The target is a HEPN domain-containing protein.

Target sequence: MTEDNRRRNLTLELKRSDESWLAAVNLRGLNLNADAVSRAYYAMVHMARAVLLTEGLEARTHSGVATLLNLHFVRAGRLPSSAPRALTQLQGEREAADDDASAIYSQEDVEDIFARALESCQTCRTLLAQDGWLD

Starting minibinder: MVESLDKLIDKLMKLEKESLKFAKMESEAKREYYKHMRIASLLVMQIRVASKEEKEELLKELQNVIKKQEEDIEEMKKEA

Predicted structure:
Amino acid sequence: MTEDNRRRNLTLELKRSDESWLAAVNLRGLNLNADAVSRAYYAMVHMARAVLLTEGLEARTHSGVATLLNLHFVRAGRLPSSAPRALTQLQGEREAADDDASAIYSQEDVEDIFARALESCQTCRTLLAQDGWLD
Amino acid sequence: MVESLDKLIDKLMKLEKESLKFAKMESEAKREYYKHMRIASLLVMQIRVASKEEKEELLKELQNVIKKQEEDIEEMKKEA
């Protein structure tokens, strides 16, 4: 992949992450909890993909994203293991939010999911800023 | 002083993390916080497509909205 393509793709992933997060927080403000959970999870996925692109890495699946983060960033001491762990832990919540109309999210569930998603995104944004990908 | 969009998004994320402490609260301050979050979201999208000349003014507007959100959070803390 060319360096120009990698930079363009990284910028697109960051944009999608920011948009997903803003959608999530506004949906939570409307008490649309299932939709908010889904958008928060996708904000994490897009942010994680941006991190992988700093090293020219891509994964086709969400579990592949977590695997590559562990292998290339957590093992190298560049990210805490909590970042890819949040992806793995919240994948089931996203699947329920999208596919199971009977899924019910208590206020505590939403708070926990949002807190973990925000922490993972903030940690990744800190790395991106330190590496010069954010202003 | 005008901060970058990336830094302002970081502030929005920190404010949302703080707002989670008040998730069960029903108050005007909480409603104002989310009203301002909607405005902030629109400003973020506008800044991404703005010309260089327009961007600085929009960033100042976003900073002002964030200040209002900080005040909303402080009001929620007083009510808690």
């Amino acid at each position: 992949m060319t360096e120009d393509n990698r930079r363009r793709n990284l910028t697109l992933e960051l944009k999608r992450s920011d948009e997903s997060w803003l959608a999530a927080v506004n949906l939570r403000g409307l008490n649309l909890n299932a939709d908010a959970v889904s958008r928060a999870y996708y904000a994490m996925v897009h942010m994680a993909r941006a991190v992988l692109l700093t090293e020219g890495l891509e994964a086709r699946t969400h579990s592949g994203v977590a695997t590559l983060l562990n292998l290339h960033f957590v093992r190298a001491g560049r990210l805490p293991s909590s970042a890819p762990r949040a992806l793995t832990q919240l994948q089931g919540e996203r699947e329920a939010a999208d596919d199971d109309a009977s899924a019910i999210y208590s206020q505590e569930d939403v708070e926990d999911i949002f807190a973990r998603a925000l922490e993972s995104c903030q940690t990744c944004r800190t790395l991106l800023a330190q590496d010069g990908w954010l202003d | 002083m005008v901060e970058s969009l990336d830094k302002l998004i970081d502030k929005l994320m920190k404010l949302e993390k703080e707002s989670l402490k008040f998730a069960k609260m029903e108050s005007e301050a909480k409603r104002e916080y989310y009203k301002h979050m909607r405005i902030a979201s629109l400003l973020v999208m506008q800044i991404r497509v703005a010309s260089k000349e327009e961007k600085e003014e929009l960033l100042k507007e976003l900073q002002n909205v964030i200040k209002k959100q900080e005040e909303d959070i402080e009001e929620m803390k007083k009510e808690a």

All structures and binding outcomes here are computed, not measured.

In the first round, suppose the starting design, our reference, acquires I9V. I9 rests against the target's D18 and R125. Which way would binding move?

Prediction: Downward, most likely. V9 reaches the target's R125 but not D18, so the missing methyl group probably matters.

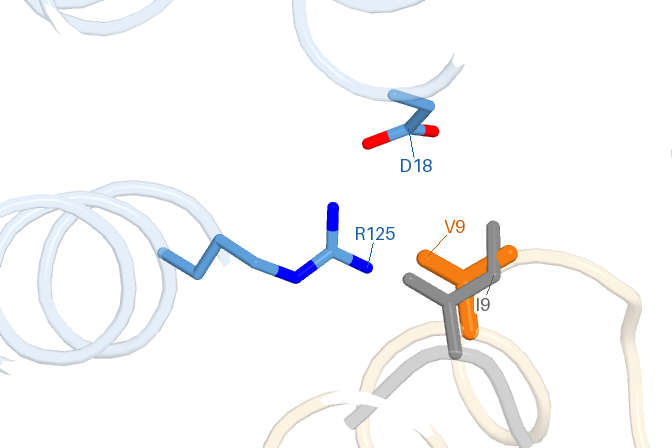
I9V beside the target's D18 and R125, with the old side chain gray, the new one orange and target residues blue. Each close-up shows one of several predicted models, with close polar atoms joined by dashes; a bond that most other predictions lack is treated as absent in the text.

M13 nestles among the target's W21, L118, C121, Q122 and R125. Does M13W favour binding or disfavour it?

Prediction: Disfavours it. W13 gains the target's M47 and a hydrogen bond to D18, but leaves L118 and Q122. A rigid ring seems to fit less well than flexible methionine.

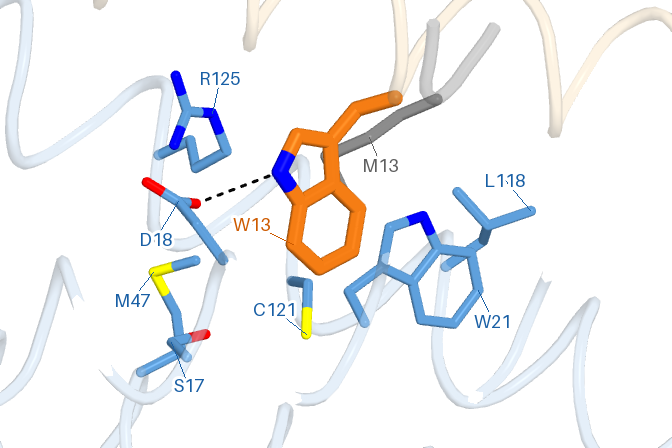
M13W with the target's D18, W21, M47, L118 and R125.

Besides M13, consider Y34, which touches the target's G29 and hydrogen-bonds to R28, and R48, which touches K15 and salt-bridges D18. Does M13I+Y34H+R48Q improve binding, or is it a liability?

Prediction: It's a serious liability. On the target, I13 keeps only L118 and Q122, H34 hydrogen-bonds to E111 instead, and Q48 grazes D18. Thinner packing around W21 may contribute, but no single substitution can be blamed.

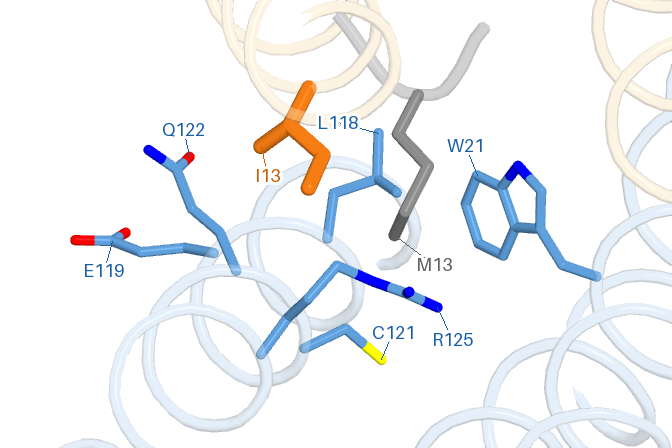
M13I with the target's W21, L118, C121, Q122 and R125.

K14 only brushes the target's Q122. If the reference acquires K14E, where does binding go?

Prediction: Upward, most likely. E14 hydrogen-bonds to the target's Q122, and a carboxylate accepting a bond from that amide plausibly explains the gain. This design becomes the reference.

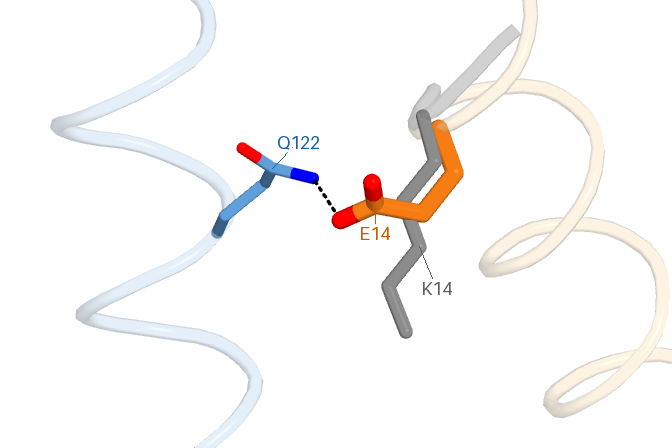
K14E with the target's Q122.

R48 lies against the target's K15 and pairs with D18. Does R48Q alone favour binding or disfavour it?

Prediction: Neither, it seems. Q48 still meets the target's K15, and the lost salt bridge appears dispensable. That shifts suspicion for the third round toward M13I or Y34H. The reference keeps R48.

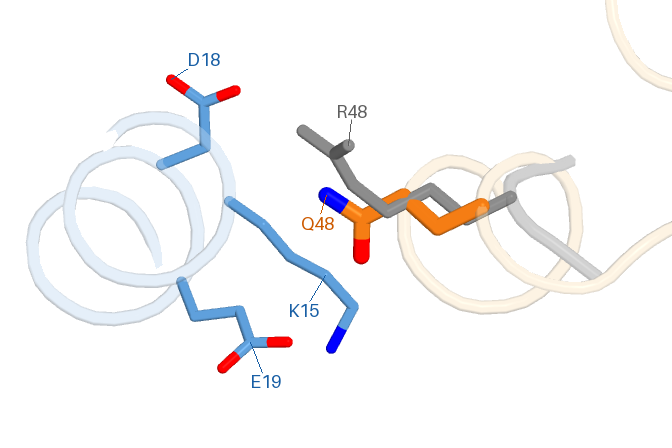
R48Q with the target's K15, D18 and E19.

L12 leans on the target's W21. Is L12F an improvement or a liability?

Prediction: A major liability. F12 meets the target's L22 instead, while the binder's E16 loses W21 and its S19 loses R28. The larger ring may push this helix out of place.

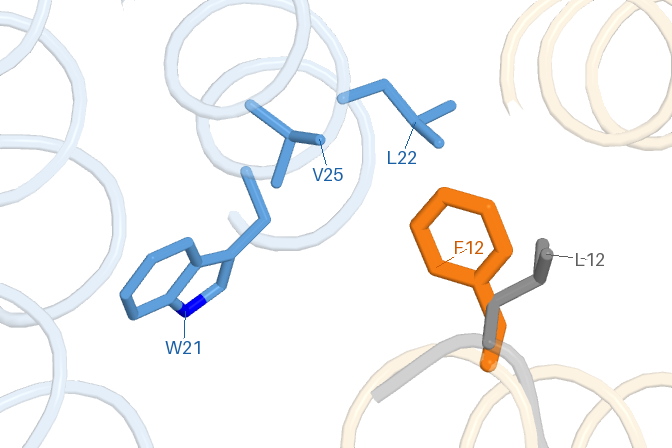
L12F with the target's W21, L22 and V25.

M37 touches the target's V25, the backbone of R38 hydrogen-bonds to N26, and R48 still meets K15 and D18. Which way would M37N+R38Q+R48Y move binding?

Prediction: Probably upward. N37 keeps the target's V25 and adds a hydrogen bond to N26, while Q38 preserves the backbone bond. Y48 lies against K15 and D18, hydrogen-bonding to the latter. The new polar contacts may help, though the credit cannot be divided. All three substitutions enter the reference.

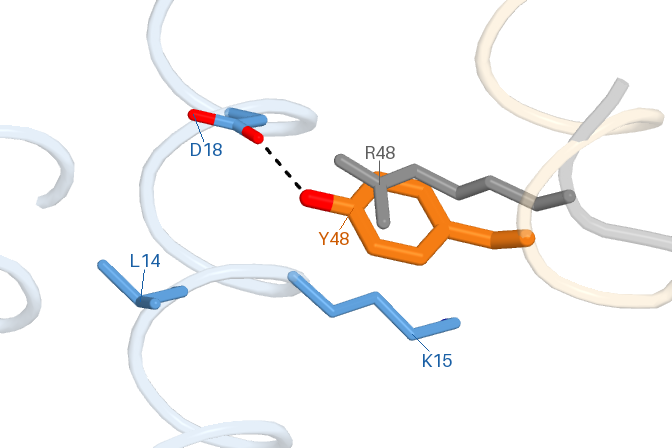
R48Y with the target's L14, K15 and D18.

E16 rests on the target's W21 and V25 and salt-bridges R28. K24 pairs with the target's E108, and Q38's backbone bonds to N26. Does E16Y+K24R+Q38R favour binding or disfavour it?

Prediction: Strongly disfavours it. No reliable binding arrangement emerges, so there are no new contacts to interpret. Removing the acid that faces the target's R28 is one possible cause.

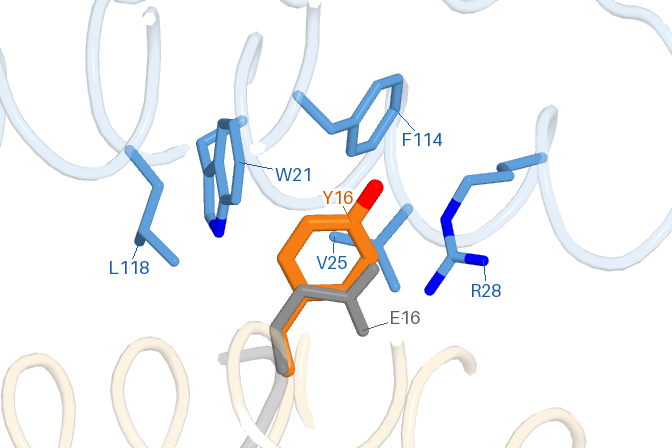
E16Y overlaid on the reference's pose, with the target's W21, V25, R28, F114 and L118.

D10 forms a salt bridge with the target's R125, while E16 and Q38 sit as before. Would D10E+E16Y+Q38T improve binding or be a liability?

Prediction: It's a heavy liability. T38 adds a hydrogen bond to the target's N26, and Y16 contacts W21, V25 and F114. But the salt bridge to R28 is gone, and E10 finds no lasting partner. Both designs with E16Y fare badly, which implicates it without isolating it.

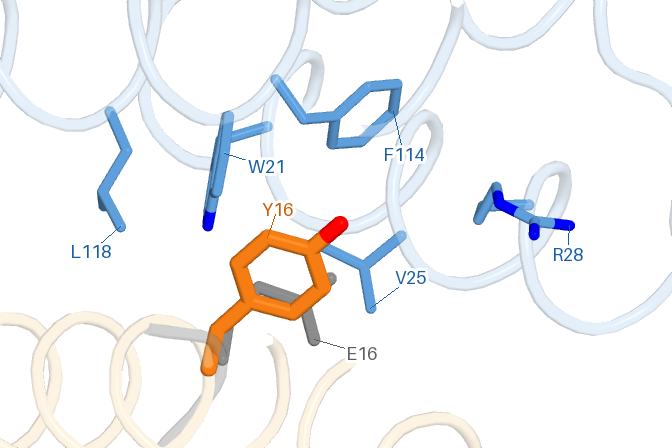
E16Y with the target's W21, V25, R28, F114 and L118.

K7 skims the target's D135, E14 hydrogen-bonds to Q122, and S19 to R28. Were the reference to acquire K7R+E14K+S19G, which direction would binding take?

Prediction: Sharply downward, most likely. R7 makes no stable contact, and both hydrogen bonds vanish. E14K undoes an earlier gain and glycine may loosen the helix, though their shares are unknown.

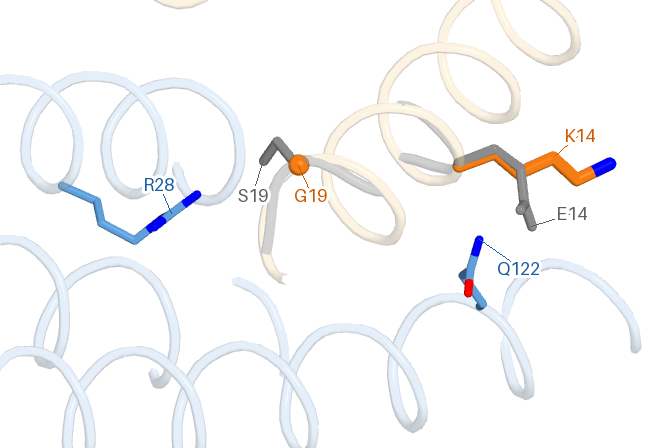
E14K and S19G with the target's Q122 and R28.

With K7 only just reaching the target's D135, does K7R alone favour binding or disfavour it?

Prediction: Apparently neither. R7 is just as marginal, suggesting that the previous loss came mainly from the other substitutions. K7 stays.

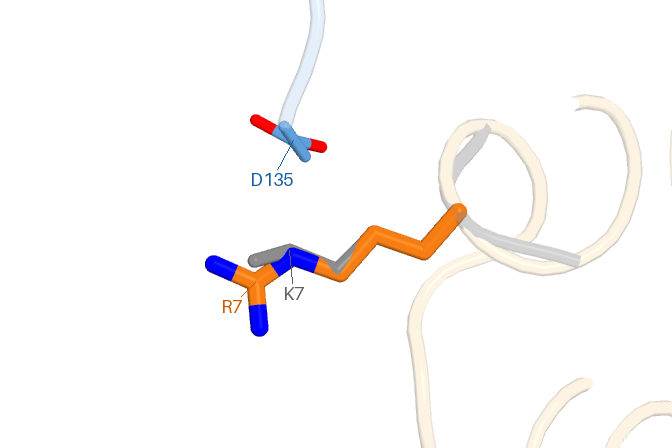
K7R with the target's D135.

Return to I9, against the target's D18 and R125. Does I9W improve binding, or is it a liability?

Prediction: It's a severe liability. W9 keeps both partners and adds the target's W21 and L22, yet the binder's S4 loses D135 and D6 loses its backbone bond to R125. The bulk may dislodge the binder's N-terminal end. With valine also worse, this site appears to select for size.

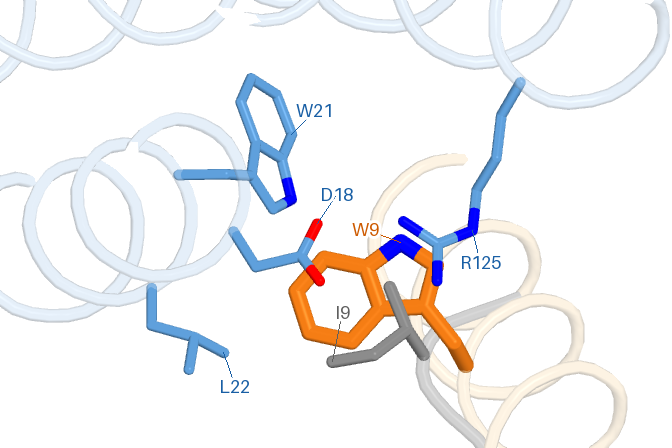
I9W with the target's D18, W21, L22 and R125.

E16 touches the target's W21 and V25 and pairs with R28. Where would E16D send binding?

Prediction: Probably nowhere; it stays flat. D16 gives up the target's W21 but keeps V25 and the salt bridge, so charge seems to matter more than length. The reference retains E16.

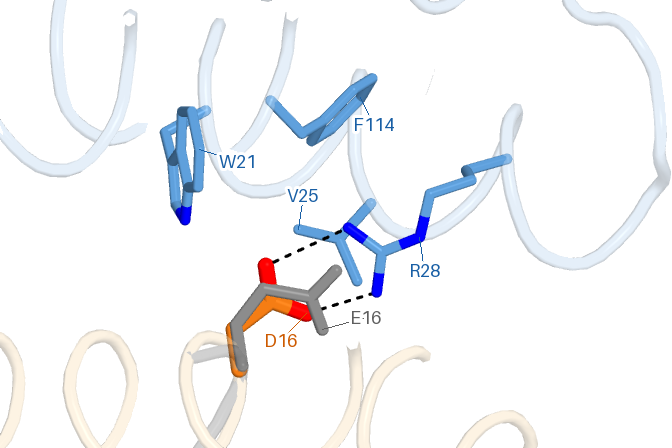
E16D with the target's W21, V25, R28 and F114.

K24, in a binder loop, salt-bridges the target's E108. Does K24Q favour binding or disfavour it?

Prediction: Neither, it seems. Q24 merely grazes the target's Q107 and E111. Salt bridges at an interface's edge compete with water, which may explain why this one is expendable. K24 remains.

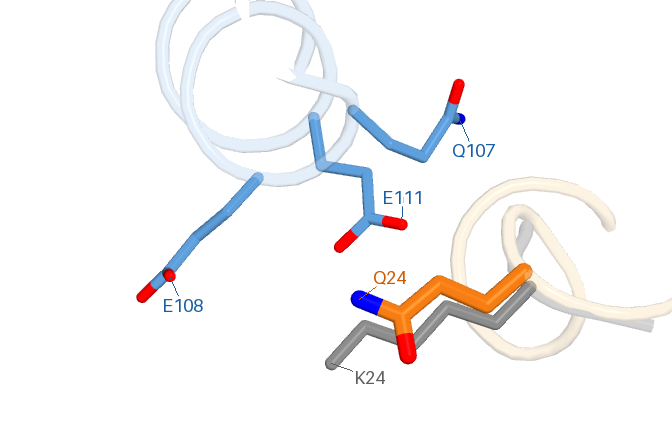
K24Q with the target's Q107, E108 and E111.

L20 sits against the target's F114 and A115. Is L20V an improvement or a liability?

Prediction: A large liability. V20 leaves both for the target's E111, and at the helix's far end the binder's S4 loses D135. Valine is probably too short for this hydrophobic patch, and it also suits helices less well.

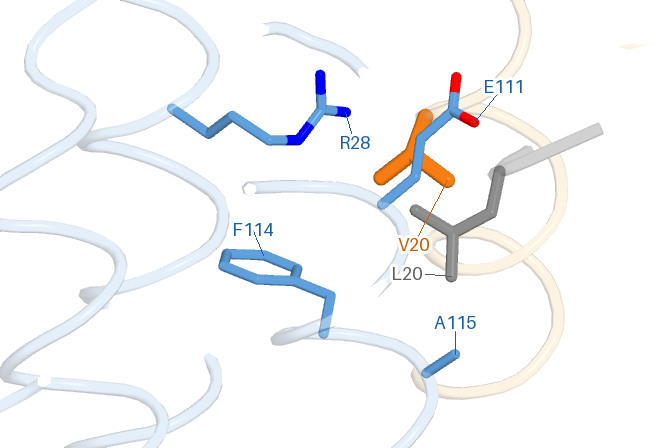
L20V with the target's R28, E111, F114 and A115.

A23, in the loop, touches the target's E111, and its backbone hydrogen-bonds to Q107. If the reference acquires A23L, which way does binding move?

Prediction: Upward, most likely. L23 lies against both R28 and E111 of the target, presumably covering their nonpolar stems. That appears to outweigh losing the bond to Q107, along with the binder's S19 hydrogen bond and K24 salt bridge. A23L joins the reference.

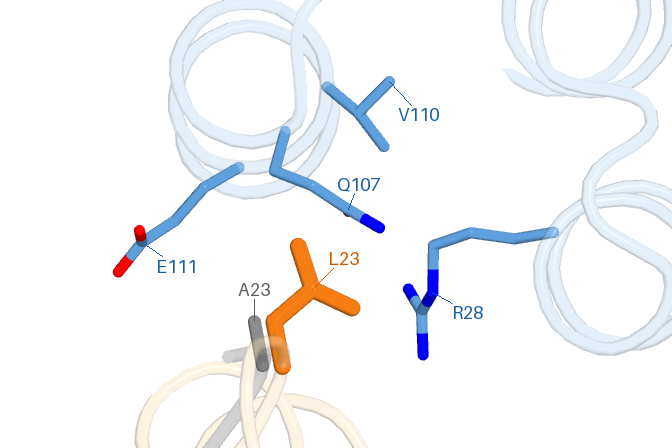
A23L with the target's R28, Q107, V110 and E111.

The best design overall carries K14E+A23L+M37N+R38Q+R48Y. It is predicted to bind far better than the starting design, with a confidently modelled interface.

Final sequence: MVESLDKLIDKLMELEKESLKFLKMESEAKREYYKHNQIASLLVMQIYVASKEEKEELLKELQNVIKKQEEDIEEMKKEA

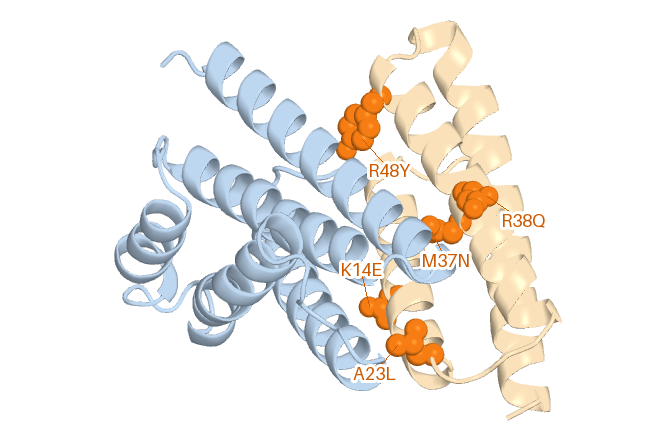
The final complex, with the target pale blue, the binder pale orange and side chains that differ from the start as orange spheres.

So what does this target want? The predictions favour medium-sized hydrophobic side chains along the binder's first helix and the following loop. I9 meets the target's D18 and R125, M13 meets W21 and L118, L20 covers F114 and A115, and L23 lies against R28 and E111.

Around them, the predictions favour acids: E14 toward the target's Q122, and glutamate or aspartate at 16 toward R28. D10, facing the target's R125, is worth keeping, though it was never changed alone. On the second helix, the binder's N37, Q38 and Y48 are favoured as a set, with the first two bonding to the target's N26 and the tyrosine to D18.

The predictions argue against large aromatics at binder positions 9, 12 and 13, and probably 16, and against shrinking 9 or 20 to valine. Position 7 tolerates arginine, and the salt bridges from 24 and 48 appear optional.